A glutamate on an exposed strand marks this site on a dimethyladenosine transferase from Actinomycetota, and a loop of the binder, a 123-residue nanobody, gathers around it. The structures are models, so read every effect on binding as computed rather than measured.

Target: MAKPTQRSVSVERLIAAPAEKIFAVLTDPRRHCEIDGSGTLARLTTSNAPLTLGSTFSMRIKVGVSYTVKNRVLEFEENRLITWAHWQGQRWSYQLEPQPGGATLVRETFDWSTAKLPRSVELIGAHRKNVPNMEKTLERLAALVEAPADGD

Starting nanobody: QLQLVESGGGLVQAGGSLRLSCTASGFTVRMGWFRQGPGKEREFVASISYSGTFTNYADSVKGRFTISRDNAKNTLYLQMNSLKSEDTAVYYCAAVQVTTGRFVDSDDAYDYWGKGTRVTVSS

This is the structural model for those sequences.
């Protein structure tokens, strides 16, 4: 059974790349569709890359019907932390901890404690559905940044 | 193979304090403490990343327990204050060297386990 009183979930992955390379992907919303584990991000509709504190970006979501969601970057520390909030208030964060030897521990957190209607998130089961999506996002992020340049 | 050895368990009065230690034989990306009380399933207590940037606590221990690590000694600590009878359990040290996107508070996120140290809190 899920943990209904806890309103955040975090997954971590050790990624064999420097933090700067990983963060560059996270701050480029044009790359978000490439790493999206949910399968619902259709495309970027507005943004200026790279993201910084206060940046906004909008994504087209397709879940049977299509609609646009707007996000704003609320926390930003170069190569260490980026958090953006959905306009309904839930937040996505990526935190990076460099490790000895050049790899980076990456934590992805979905936090709905800040949502306008956190019980609605729980009622539709989004907190349960997000776990496999978050794991897949980190898997795709790792694949993107760990690949050596082909033919080199 | 990574080895984990806990120490510091014992009998303590309710309201008292105890510090657990766990020595690892090598590098770990994340270490944590789990506990199993009588007749209960093993449950998450706390975890900490290599540099200490990422920490997590179970709600039942938040504000009373503090996790820390000393990487020069490869040693994990759990400072337990304001102990309650409900804290009576075998406490297990757990660690992972490579993680591929698992929950930080789940048993299956940790590949290496100590044998445990018993803590008994008497009223």
């Amino acid at each position: 059974m899920a943990k209904p009183t806890q309103r955040s979930v975090s997954v971590e992955r050790l990624i064999a790349a420097p933090a700067e390379k990983i963060f560059a992907v996270l701050t480029d919303p044009r790359r978000h569709c490439e790493i999206d584990g949910s399968g619902t991000l259709a495309r970027l509709t507005t943004s200026n890359a790279p993201l910084t504190l206060g940046s906004t970006f909008s994504m087209r979501i397709k879940v049977g019907v299509s609609y646009t969601v707007k996000n704003r970057v609320l926390e930003f520390e170069e190569n260490r932390l980026i958090t953006w909030a959905h306009w309904q208030g839930q937040r996505w964060s990526y935190q990076l901890e460099p490790q000895p030897g050049g790899a980076t521990l990456v934590r992805e957190t979905f936090d709905w404690s800040t949502a306008k209607l956190p019980r609605s998130v729980e009622l539709i089961g989004a907190h349960r559905k997000n776990v496999p999506n978050m794991e897949k996002t980190l898997e795709r992020l790792a694949a993107l940044v760990e690949a050596p340049a082909d033919g080199d | 193979q990574l080895q984990l050895v806990e120490s510091g368990g014992g009998l303590v009065q309710a309201g008292g304090s105890l510090r657990l230690s766990c020595t690892a034989s090598g590098f770990t990306v994340r270490m944590g403490w789990f506990r199993q009380g009588p007749g209960k399933e093993r449950e998450f207590v706390a975890s900490i990343s290599y540099s200490g940037t990422f920490t997590n606590y179970a709600d039942s221990v938040k504000g009373r327990f503090t996790i820390s690590r000393d990487n020069a000694k490869n040693t994990l600590y759990l400072q337990m204050n304001s102990l309650k009878s409900e804290d009576t359990a075998v406490y297990y040290c757990a660690a992972v060297q490579v993680t591929t996107g698992r929950f930080v508070d789940s048993d299956d996120a940790y590949d290496y386990w100590g044998k445990g140290t018993r803590v008994t809190v008497s009223s």

Numbering runs sequentially along each chain, with no antibody scheme. That glutamate, target E97, initially hydrogen-bonds to binder S49, S51 and T53. A second binder loop, from T99 to V104, lies along the target strand bearing E12.

## Step 1: V104I

What does a slightly longer side chain at binder position 104 do? V104I is predicted to be tolerated, and the starting design remains the current lead. Valine rests against target E12. Isoleucine also reaches S10, but binder V29 loses touch with target L105.

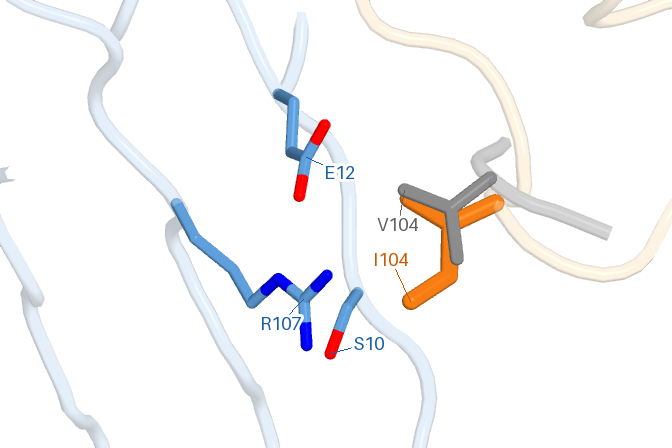
V104I beside target S10, E12 and R107, with the old side chain gray, the new one orange and target residues blue. Only one of the repeated predictions is pictured each time, with dashes for its possible hydrogen bonds; the text follows the consensus of the predictions, so the two can differ.

## Step 2: F103A

What happens when binder F103 loses its ring? F103A comes out ahead in the prediction and is kept. Phenylalanine lies against target V9 and V131, whereas alanine only grazes S10, V11 and E135. Elsewhere, binder R102 gains a salt bridge to target E135, binder D59 hydrogen-bonds to the backbone of target Q6, and binder V29 trades target L14 for Q99. Removing the ring may let the nanobody settle differently.

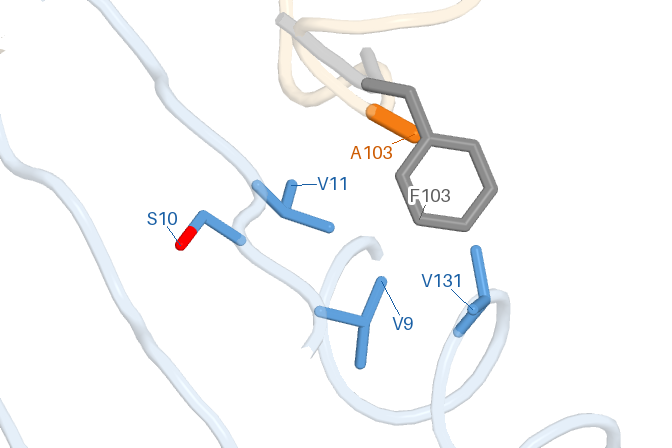
F103A near target V9, S10, V11 and V131.

## Step 3: F54W

How does a larger ring fare at binder position 54? F54W is predicted to be damaging and is dropped. Phenylalanine nestles among target Q95, L96, E97, L105 and R107. The tryptophan variant cannot be placed reliably, so crowding is only a guess.

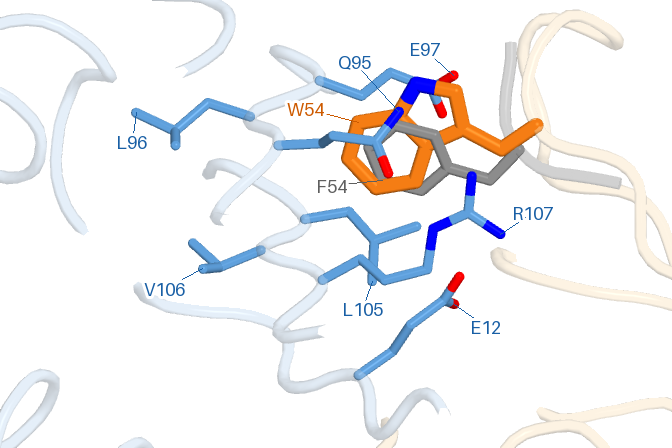
F54W among target Q95, L96, E97, L105 and R107.

## Step 4: S51Y

What if tyrosine replaces binder S51? S51Y is predicted to be advantageous and joins the current lead. Serine's side-chain hydrogen bond to target E97 goes, but the backbone bond and packing remain, and the ring reaches target P100. Binder Y50 also gains a backbone hydrogen bond to that glutamate. Aromatic rings sit well against proline, which may help repay the lost bond.

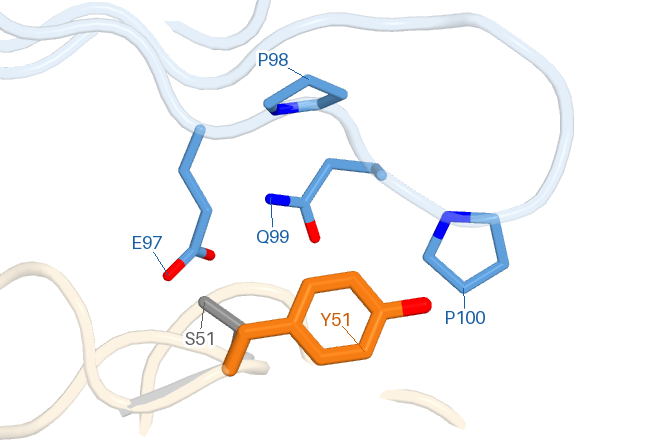
S51Y alongside target E97 to P100.

## Step 5: S49N+G101N

What comes of putting an asparagine in each of these binder loops? S49N+G101N falls far behind in the prediction, and neither edit is kept. In the current lead, S49 hydrogen-bonds to target E97, and G101 belongs to the loop running along target E12. The variant has no trustworthy model, and this step cannot separate the two effects.

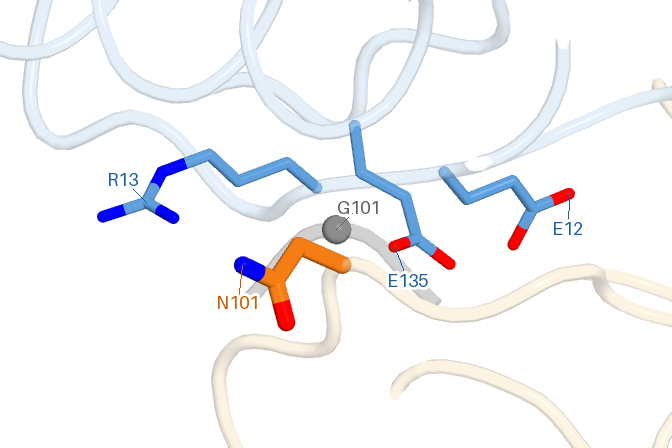
G101N near target E12, R13 and E135.

## Step 6: F54D

Can aspartate stand in for binder F54? F54D is predicted to be severely damaging, so phenylalanine stays. No dependable structure emerges, but the edit probably strips away packing against the target's leucines while bringing negative charge near its E97.

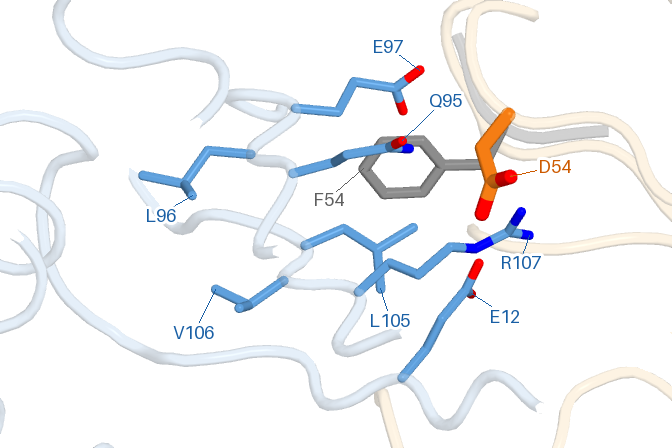
F54D laid onto the earlier design's pose, with target Q95, L96, E97, L105 and R107.

## Step 7: N56D

And aspartate at binder position 56? The prediction puts N56D ahead, making it the current lead. A hydrogen bond to target R107 becomes a salt bridge. That attraction apparently outweighs the nearby negative charge of target E12.

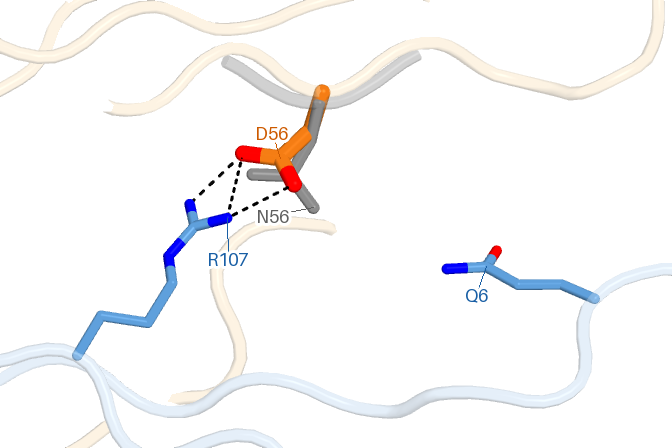
N56D with target Q6 and R107.

## Step 8: D56S

How does serine compare at the same spot? D56S comes out behind in the prediction, and aspartate is retained. Like asparagine, serine offers target R107 a hydrogen bond without a salt bridge, which supports the inference that charge matters here.

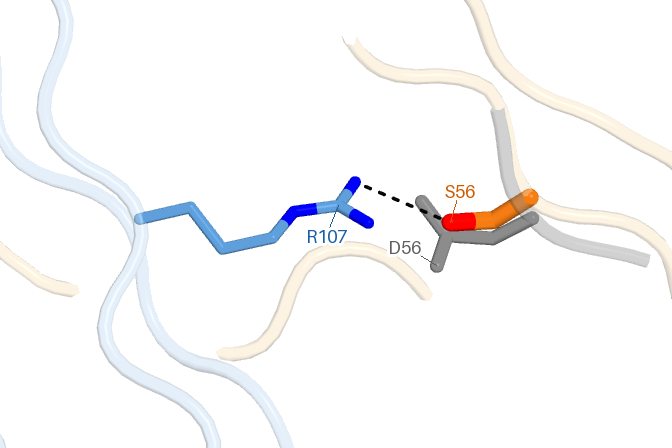
D56S beside target R107.

## Step 9: Y51H

Does the kind of ring at binder position 51 matter? Y51H is predicted to be tolerated, without displacing tyrosine. Histidine keeps the backbone bond and packing with target E97, and exchanges contact with target P100 for a hydrogen bond to the backbone of P98. The trade seems even.

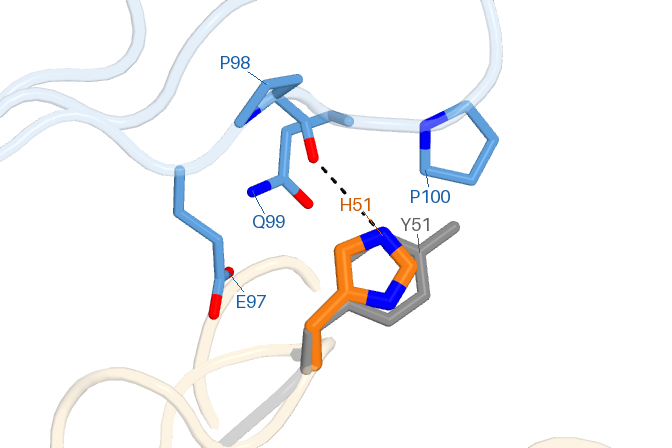
Y51H alongside target E97 to P100.

## Step 10: R102H

What follows when binder R102 becomes histidine? R102H draws about level in the prediction, and arginine stays. The salt bridge to target E135 disappears, while the backbone pairing with target E12 survives. This particular bridge appears to add little.

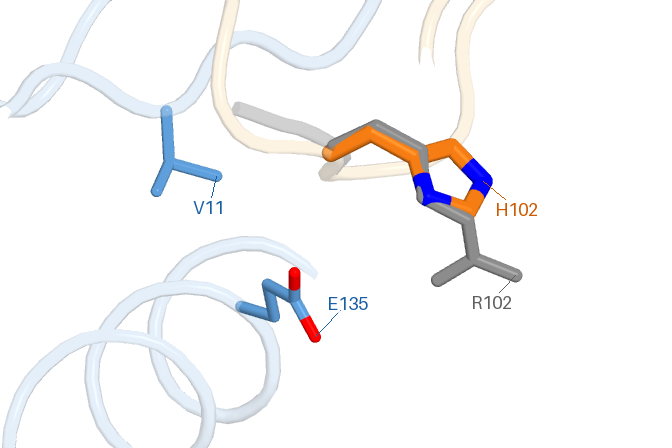
R102H near target V11 and E135.

## Step 11: D56W+T100D

How does the binder fare with a ring at 56 and an acid at 100? D56W+T100D is predicted to be damaging and is set aside. Tryptophan leans on target Q6 and S8, and binder T55 gains a backbone hydrogen bond to target R107, but the salt bridge to that arginine is gone. Position 100 keeps its backbone bond to target R13. The lost bridge is a plausible cause, though neither edit is isolated here.

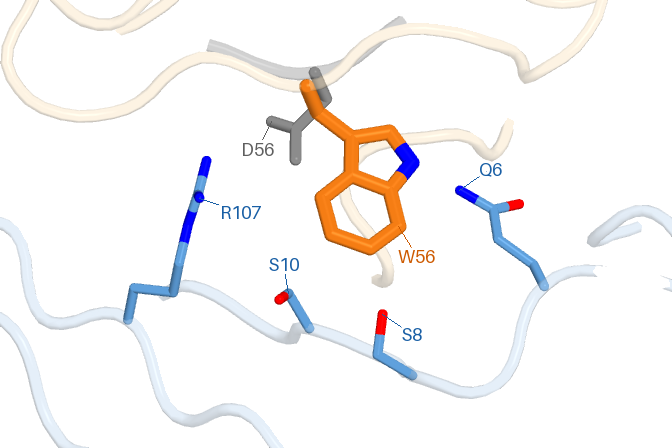
D56W with target Q6, S8, S10 and R107.

## Step 12: S49K

What does lysine do at binder position 49? S49K comes out far behind in the prediction and is discarded. Serine hydrogen-bonds to target E97, and lysine might seem a natural partner for that acid. Its length may not fit, although the variant's placement is too uncertain to tell.

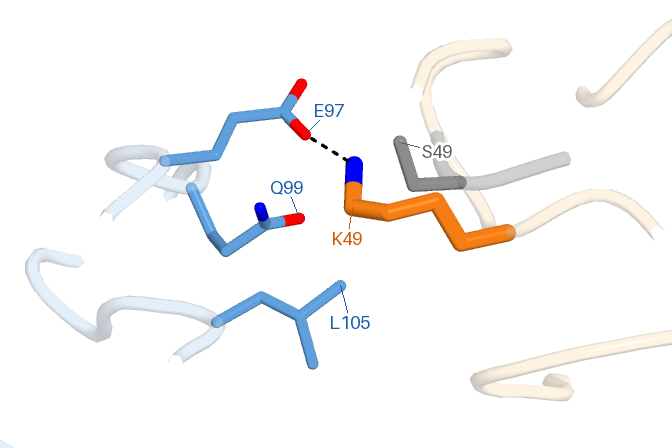
S49K near target E97, Q99 and L105.

## Step 13: R30K+D105E

Do two binder edits that preserve charge make a difference? Together, R30K+D105E is predicted to be advantageous, and both enter the current lead. Lysine repeats arginine's packing and salt bridge with target E12, still near the positive R107. Binder D105 brushes target Q6, while its replacement holds no lasting contact.

Elsewhere, binder V29 regains target L14 and binder V104 meets target V11 and R107, but binder T99 loses hydrogen bonds to the target backbone at E12 and L14. These mixed shifts do not clearly explain the gain, and neither edit can claim it alone.

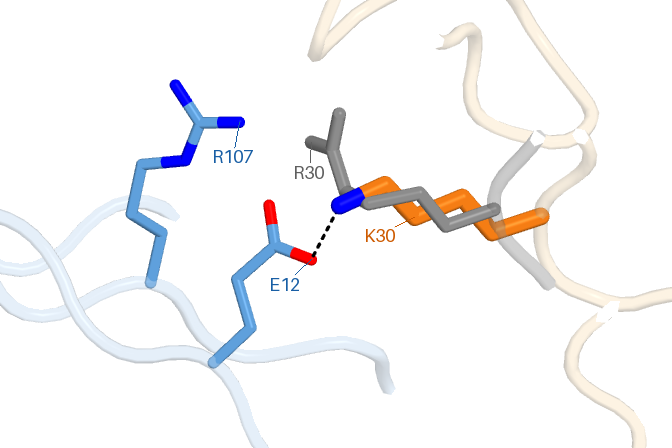
R30K with target E12 and R107.

## Step 14: S49N

What does asparagine at binder position 49 do by itself? S49N is predicted to be severely damaging, so serine remains. Asparagine still hydrogen-bonds to target E97, yet binder Y50, G52 and T53 all lose their backbone bonds to it. A larger side chain probably pushes the loop off the glutamate. That would also fit the lysine result, and could explain step 5 without any harm from G101N.

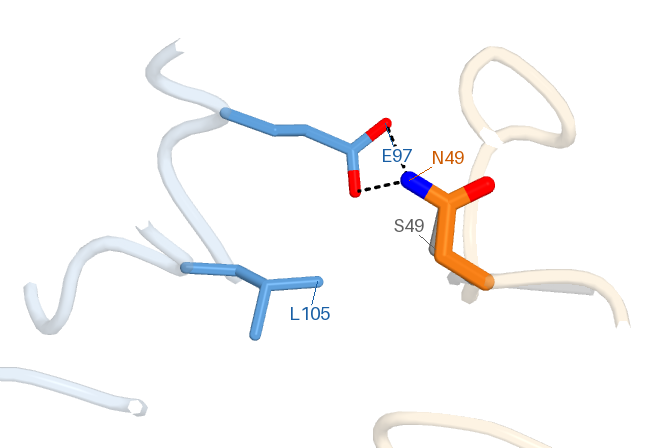
S49N beside target E97 and L105.

## Step 15: T100D

How does aspartate alone fare at binder position 100? The prediction finds T100D tolerated, leaving the current lead unchanged. Packing against target R13 gives way to a backbone hydrogen bond, with no salt bridge. This points to D56W as the likelier cause of the loss in step 11.

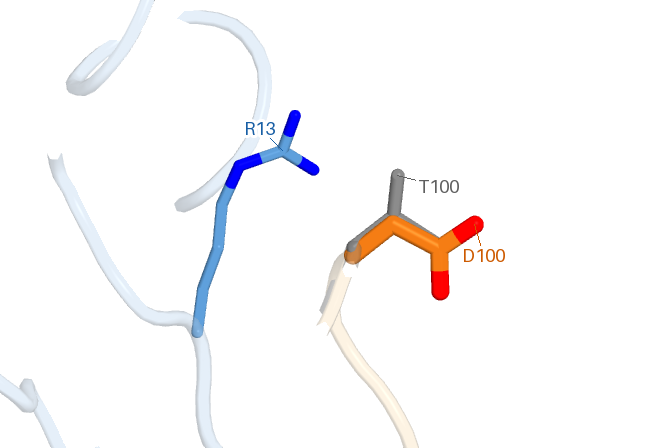
T100D beside target R13.

## What this target wants

Which design ranks highest overall? It carries R30K+S51Y+N56D+F103A+D105E and comes out far ahead of the start in the prediction, with a confidently modeled interface.

Final nanobody: QLQLVESGGGLVQAGGSLRLSCTASGFTVKMGWFRQGPGKEREFVASISYYGTFTDYADSVKGRFTISRDNAKNTLYLQMNSLKSEDTAVYYCAAVQVTTGRAVESDDAYDYWGKGTRVTVSS

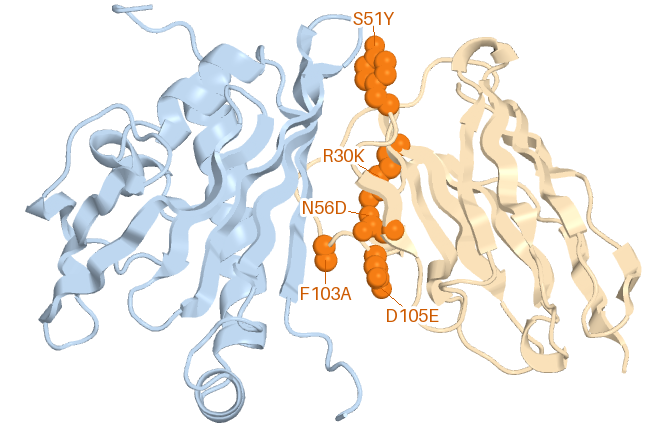
The whole final complex, with the target pale blue, the binder pale orange and side chains that differ from the start as orange spheres.

The predictions favor a binder whose residues 49 to 53 cradle target E97 with backbone and hydroxyl hydrogen bonds, with a small serine at 49 and a ring, tyrosine or histidine, at 51. They favor phenylalanine at 54 against target L96 and L105, aspartate at 56 facing target R107, and alanine over phenylalanine at 103. Lysine at 30, which pairs with target E12, is supported only together with glutamate at binder position 105.

Binder positions 100, 102 and 104 line the target strand from S10 to R13, partly through backbone pairing, and each tolerates the substitution tried. The changes to avoid, by these predictions, are a larger residue at binder position 49, tryptophan or aspartate at 54, and loss of the negative charge at 56.